Side-chain edits in a minibinder against a helicase

The target is a helicase, or possibly one domain of it: MKFRFLLWAMGLLMAKASRNNPAFQQQLQDKDLVFQMQTLDGKVARHFIVSGQRISSKGGLHPQPAFAIAFKDAAYGFATLQAGNKQLAFMQGIQDKSIQIKGNPALVIWFQGLMKYLKPKKKA

The starting binder is a 73-residue minibinder: QNLSERQRRRREELERALREYKQDFQENFLEQFEERLRRRGGGGEDDEEELERQMRRMQRWFLNFYRYLMRQV

Predicted starting complex, target first:
């Protein structure tokens, strides 16, 4: 439940950033692809459509994403995406195979660079 | 041939992406290390050795990550 909700929320945040944040929009330049985040068993999945410097998302699996990031289970995926040092958590998960990647790995690195734009706003 | 050229392009693409990723990782690592020093009130030679240990650990993590991703290309 938590991971499914988090992926939905990330989709909303990316869609908003794609409309309103020029630095984020620059990261989408010349990108026309679908990517996916999921559990290994596919029971929790969401795919993200990048086109025209905009992002939208849909629940479920896509037949041919340009890359997919699969977490061993939902609790692991939630913890990784909430980690204080997401880069370290991601590298460690890759090394112990708790995170598996399918598709173009350069695009996975590109996606990791998007995560900085999804930070919660600081309180005033 | 065709596969070799595609492989070369993908390797170059990945290396460019990893340069930025490595810089971000190093910056985050140093920031976390400095935060730990502030909590301890450190700054002596023991902290220099600790920094060197953590830098080697960071380099090993990144090297393993790099090799894993290059195998996917």
């Amino acid at each position: 439940m938590k991971f499914r909700f988090l992926l939905w929320a990330m989709g909303l945040l990316m869609a908003k950033a794609s409309r309103n944040n020029p630095a984020f929009q620059q990261q989408l330049q010349d990108k026309d692809l679908v990517f996916q985040m999921q559990t290994l068993d596919g029971k929790v999945a969401r795919h993200f459509i990048v086109s025209g410097q905009r992002i939208s998302s849909k629940g479920g699996l896509h037949p041919q994403p340009a890359f997919a990031i699969a977490f061993k289970d939902a609790a692991y995926g939630f913890a990784t995406l909430q980690a204080g040092n997401k880069q370290l958590a991601f590298m460690q998960g890759i090394q112990d195979k708790s995170i598996q990647i399918k598709g173009n790995p350069a695009l996975v690195i590109w996606f990791q660079g998007l995560m900085k734009y999804l930070k919660p706003k600081k309180k005033a | 041939q065709n596969l070799s050229e595609r492989q070369r392009r993908r390797r170059e693409e990945l290396e460019r992406a990893l340069r930025e990723y490595k810089q971000d990782f190093q910056e985050n690592f140093l920031e976390q290390f400095e935060e730990r020093l502030r909590r301890r009130g450190g700054g002596g030679e023991d902290d220099e050795e600790e920094l060197e240990r953590q830098m080697r650990r960071m380099q090993r993590w990144f090297l393993n990550f790099y090799r894993y991703l290059m195998r996917q290309v």

The site is mostly helical. Target residues L88, F90, M91, I94, P105, A106 and I109 form a hydrophobic surface, with polar Q87, Q95, Q112 and K116 alongside. The binder covers it with two helices. The first supplies L14, A17, L18, Y21 and F25, plus a salt bridge from D24 to target K116, while the second supplies W61, F65, Y68 and L69.

All structures and binding effects here are computed predictions, not experimental findings. Each candidate is made from, and compared with, the best design so far, which I call the parent. Edits are always on the binder.

1. R10Y+F25Y leaves a weaker predicted binder. Both positions are in helix 1, where R10 only grazes target N104, while F25 lies against target Q87, L88 and M91 and has a backbone hydrogen bond with Q87. The candidate cannot be placed reliably on the target. An added hydroxyl may be unwelcome beside L88 and M91, but the two edits can't be judged separately. Neither is kept.

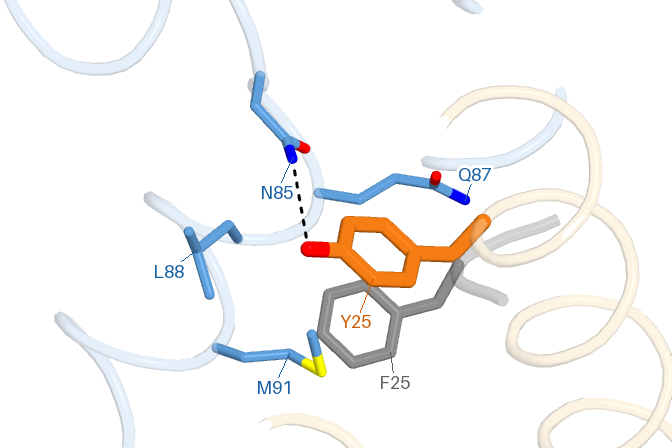
F25Y beside target N85, Q87, L88 and M91, with the old side chain gray, the new one orange and target residues blue. Dashes in these pictures mark polar contacts in a single prediction; the description keeps to bonds found in a majority of the models.

2. With Q72W on the binder, predicted affinity decreases relative to the parent. Q72 sits at the end of helix 2, against target P105. Tryptophan can stack well on proline, but no dependable pose emerges here, so perhaps the ring is too bulky for this spot. The parent stays.

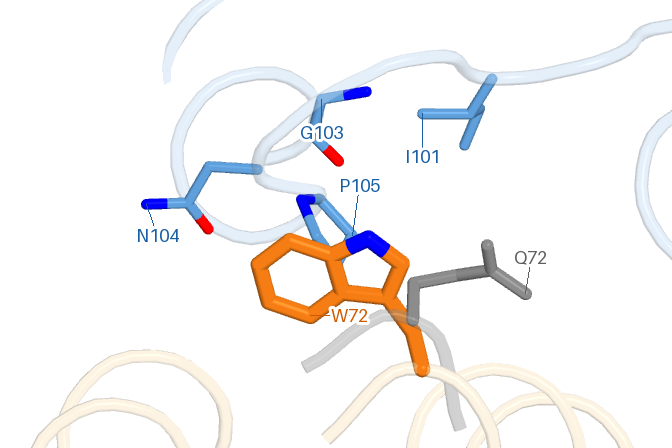
Q72W with target I101, G103, N104 and P105.

3. Here is the call for Y21D: predicted binding is sharply down. Y21 reaches from helix 1 to target Q87, M91, I109 and Q112, and the aspartate candidate has no convincing placement. The likely cost is twofold: the ring's packing disappears, and a charge that prefers water lands beside methionine and isoleucine. The edit is dropped.

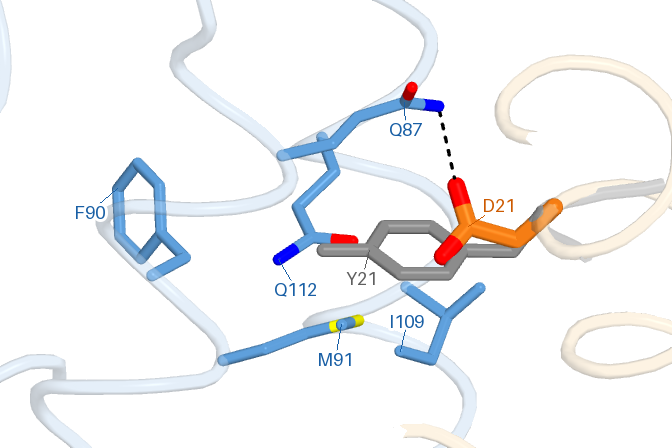
Y21D among target Q87, F90, M91, I109 and Q112.

4. The modelled grip of the Q32M candidate neither tightens nor loosens. Q32, in helix 1, only brushes target N85, and methionine finds no lasting partner. A more hydrophobic side chain presumably earns nothing unless it has something to rest on. The parent is unchanged.

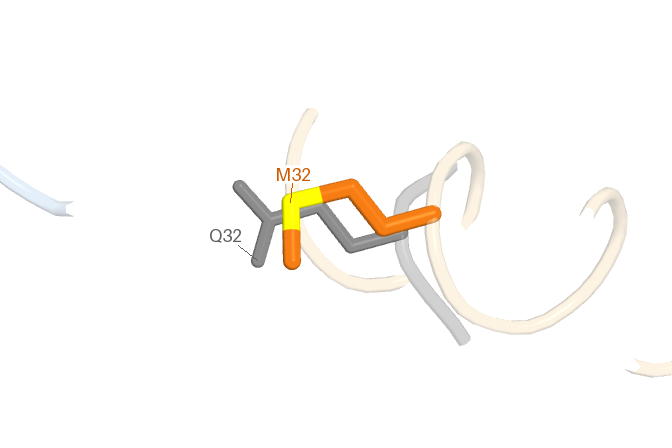
Q32M, with the old binder laid onto the new pose and no target residue near enough to draw.

5. Predicted binding with Y68W worsens. Y68 in helix 2 rests on target I94, and with tryptophan there the binding mode becomes uncertain. Both residues are aromatic, so my guess is that the wider indole fits poorly where a single ring sits comfortably. Y68 stays.

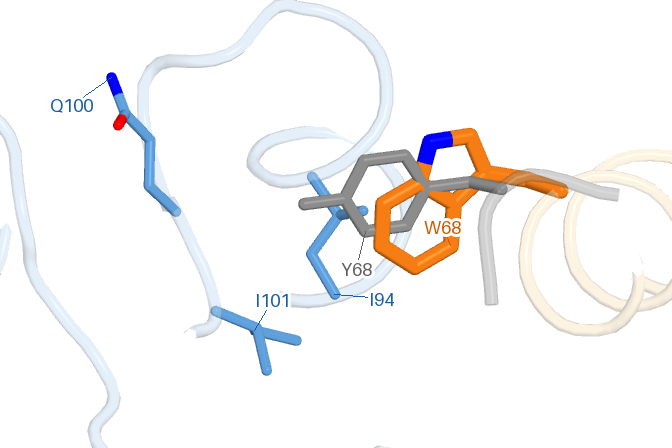
Y68W near target I94, Q100 and I101.

6. Here's my read on F65P: probably a large loss in predicted affinity. F65 in helix 2 contacts target F90, M91, I94 and I109, the heart of the hydrophobic surface. The candidate yields no trustworthy pose. Proline removes the ring and also lacks the backbone NH that a helix relies on, so both packing and fold may suffer. It is not kept.

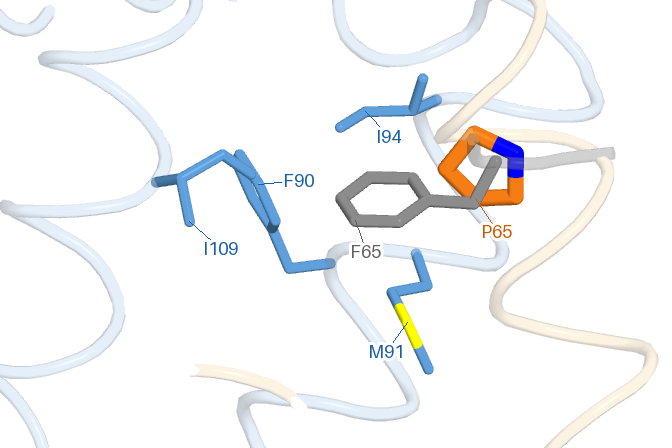
F65P facing target F90, M91, I94 and I109.

7. Y21F leaves a much stronger predicted binder and becomes the parent. The ring keeps its contacts with target Q87, M91, I109 and Q112, although the backbone hydrogen bond with Q87 goes. Elsewhere, A17 picks up target A106, and F65 and Y68 reach target Q95, while F25, F65 and Q72 lose target L88, F90 and P105, respectively. The only chemical difference is a hydroxyl, which suggests that burying it here costs more than hydrogen bonding repays.

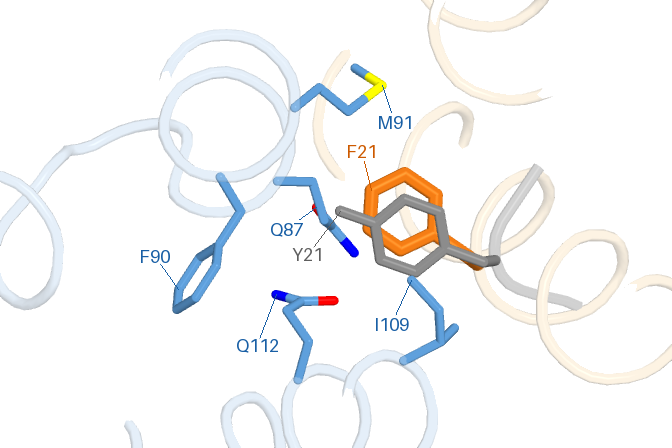
Y21F among target Q87, F90, M91, I109 and Q112.

8. With E5P on the binder, computed affinity about matches the parent's. Neither residue holds a contact with the target. Position 5 is near the start of helix 1, where proline is generally easier to accommodate than in mid-helix. The edit is not carried forward.

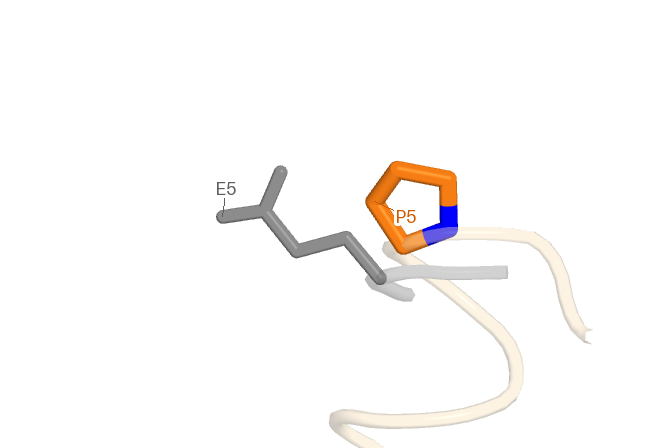
E5P, with no target residue close enough to show.

9. The call for W61L is that predicted binding is flat. W61 in helix 2 leans on target L88, whereas leucine only skims target L88, M91 and Q95. In this parent, the large ring seems to add little over a smaller hydrophobic group. W61 stays.

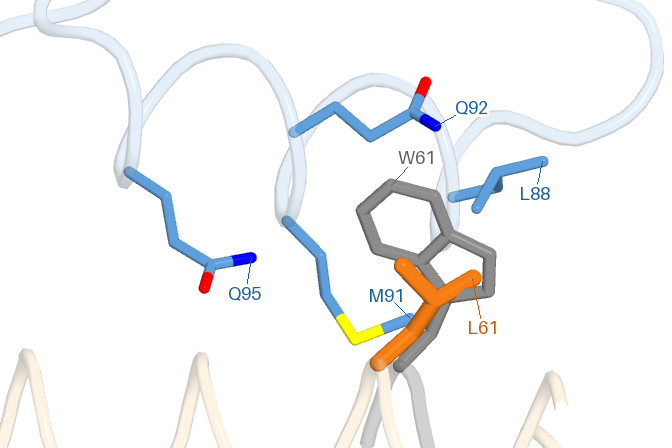
W61L beside target L88, M91, Q92 and Q95.

10. The modelled grip of F25A+Q59M tightens, making this the new parent. A25 keeps the contact with target Q87 but gives up M91. Binder F62 now meets that methionine, and W61 gains packing against target Q95. Position 59, in helix 2, has no stable target contact before or after. Removing the ring at 25 may let helix 2 settle closer, though Q59M could contribute indirectly and neither edit can claim the gain alone.

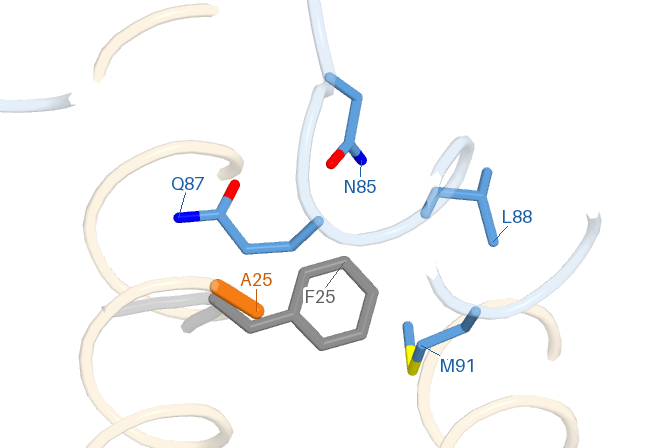
F25A with target N85, Q87, L88 and M91.

11. Predicted binding with W61L, made on this new parent, worsens. W61 now lies against target L88, Q92 and Q95, with a backbone hydrogen bond to Q95. Leucine touches target M91, Q92 and Q95 but loses L88 and that bond. Helix 1 gains contacts at target G84 and N85, while its E13 and A17 let go of target A106. The same edit apparently costs more once the tryptophan is better engaged, and W61 is retained.

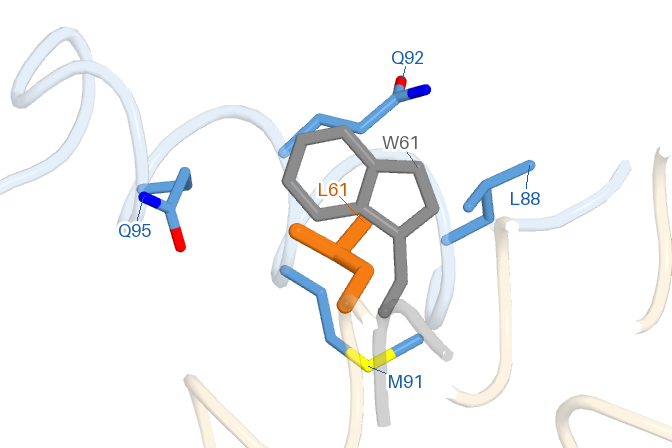
W61L with target L88, M91, Q92 and Q95.

12. My read on F65V is probably a large loss in computed affinity. Valine still touches target M91 and I94 but falls short of Q95 and I109, and A17 loses target A106. New contacts from W61 to target M91 and from N64 to target Q95 don't make up for it. Hydrophobicity alone seems insufficient without the ring's reach, and valine is also a poorer helix former. F65 stays.

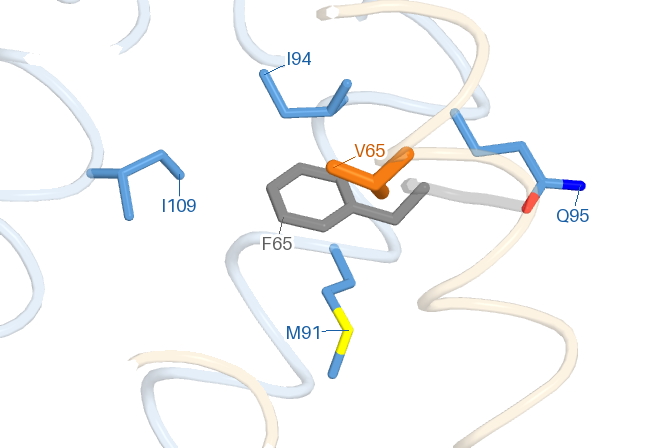
F65V facing target M91, I94, Q95 and I109.

13. Q32L leaves a stronger predicted binder and is carried forward. In the parent, Q32 hydrogen bonds to the backbone of target G84. Leucine instead nestles against that loop at G84 and N85, and binder N28 takes up a bond to the G84 backbone. The interface thus appears to gain packing while keeping a polar anchor. Methionine finds no such contact in candidate 4, but both its shape and its parent differ.

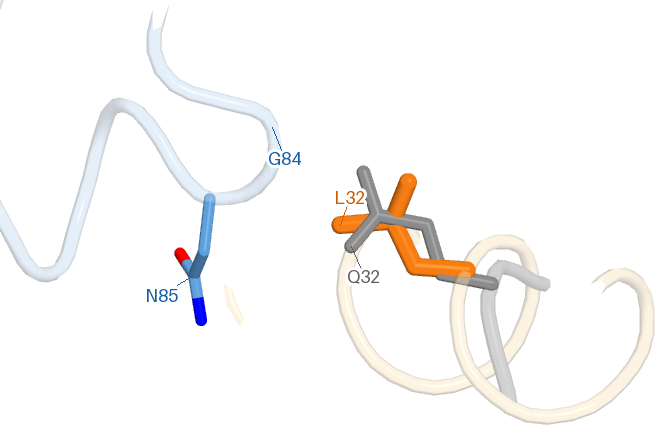
Q32L next to target G84 and N85.

14. With W61L+Q72K on the binder, expected affinity decreases relative to the parent. Leucine again trades target L88 for M91 and loses the backbone hydrogen bond with Q95. K72 reaches target I101, where Q72 has no steady partner. Meanwhile A17 loses target A106, F65 loses target Q95, and the bond from N28 to target G84 breaks. The decline resembles candidate 11, though the lysine's own effect is unresolved. Both edits are dropped.

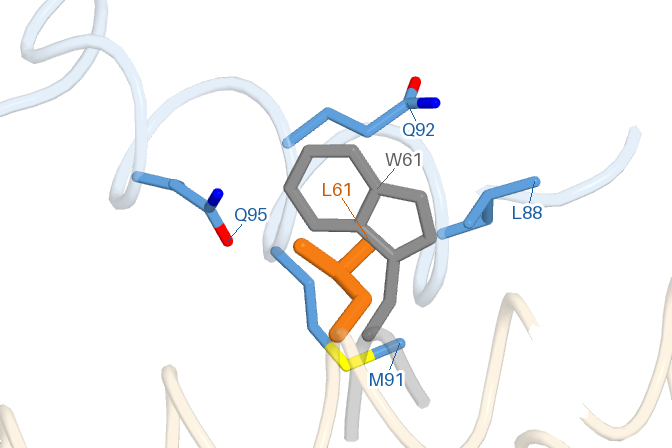
W61L alongside target L88, M91, Q92 and Q95.

15. Here is the call for A17M+A25Y: predicted binding is far down. Both alanines face the target from helix 1, A17 against A106 and I109, and A25 against Q87. No reliable complex emerges with the larger pair. Extra bulk plausibly holds the helix off the surface, although either edit could be responsible. The alanines stay.

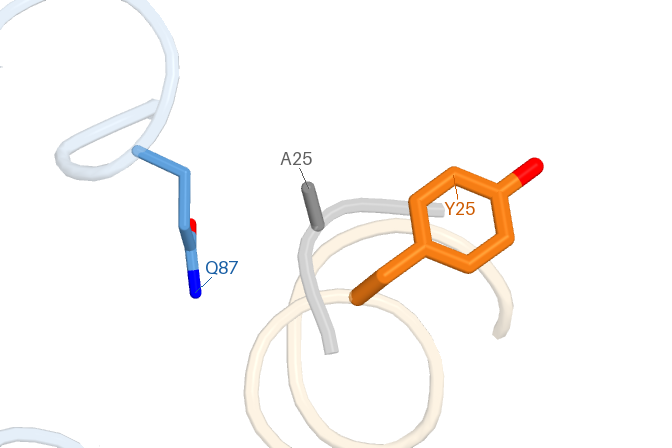
A25Y near target Q87, with the candidate laid onto the parent's pose.

16. The modelled grip of E13Q+F65H loosens greatly. In the parent, E13 in helix 1 touches target A106, and F65 spans target M91, I94, Q95 and I109. The candidate's placement is uncertain. I suspect the polar histidine, given the other losses at 65, but E13Q is never tested alone. Neither is kept.

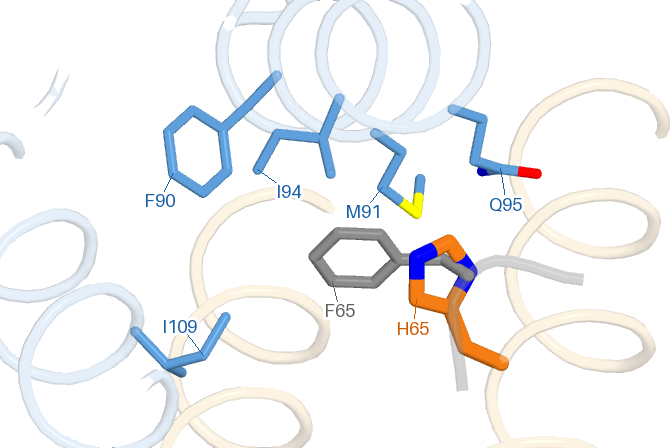
F65H with target F90, M91, I94, Q95 and I109, the candidate overlaid on the parent's pose.

17. Predicted binding with A17L worsens severely. Leucine keeps target A106 and I109 and even adds W110, yet E13 loses target A106, L14 loses target P105, and F65 loses target Q95. It looks like a wedge, making one new contact while disturbing the fit of both helices. A17 stays.

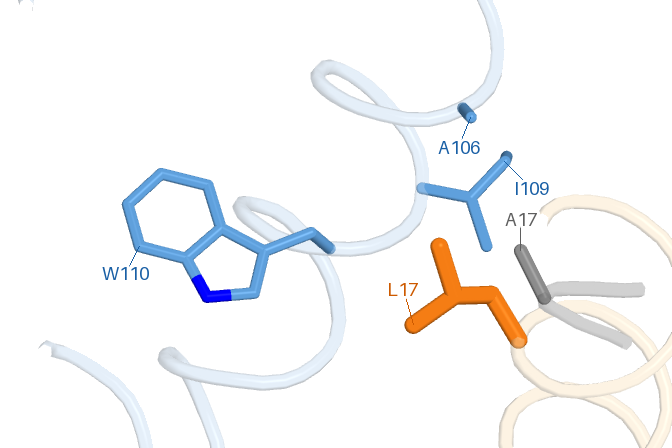
A17L against target A106, I109 and W110.

18. Here's my read on R10Q: probably no real difference in predicted affinity. R10 makes only glancing contact with target N104 and glutamine makes none that persists, so there seems to be little to lose. The parent stands.

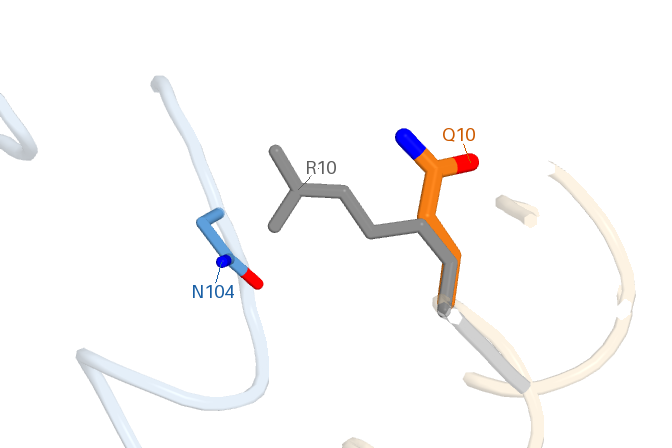
R10Q near target N104.

The best design carries Y21F+F25A+Q32L+Q59M. Its interface is modelled with confidence, and it is predicted to bind far better than the starting design.

Its sequence is: QNLSERQRRRREELERALREFKQDAQENFLELFEERLRRRGGGGEDDEEELERQMRRMMRWFLNFYRYLMRQV

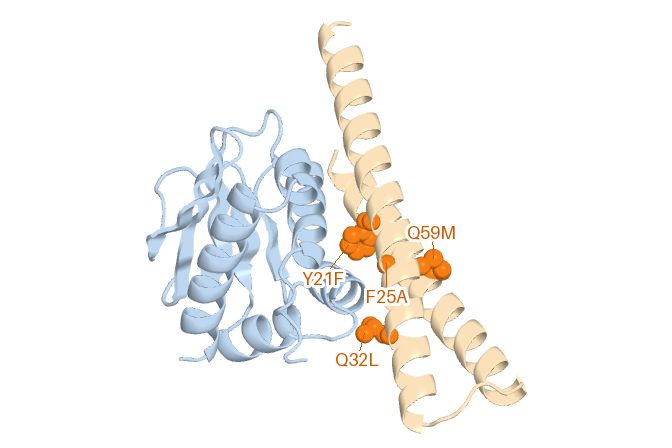
The whole final complex, with the target pale blue, the binder pale orange and the side chains changed from the start as orange spheres.

For this target, the predictions favor two phenylalanines, at binder positions 21 and 65, over the hydrophobic surface around target M91 and I109. At 21, phenylalanine does much better than tyrosine, and aspartate much worse. At 65, valine and proline both cost heavily, as does the pair of edits containing histidine. Binder L14, L18, F62, Y68 and L69 extend the packing, and tryptophan is preferred to leucine at 61 once it engages target L88, Q92 and Q95.

Around that core, the predictions favor small side chains where helix 1 runs close to the target: alanine at 17 and probably at 25, though the evidence for 25 comes only from paired edits. Leucine at 32 suits the target's G84 and N85 loop. Binder N28 bonds to target G84 and Q87, and D24 pairs with target K116, although neither binder position is tested by an edit. Avoid polar groups in the core, bulk at 17, and tryptophan at 68 or 72, and expect little from edits such as E5P or R10Q that make no lasting contact with the target.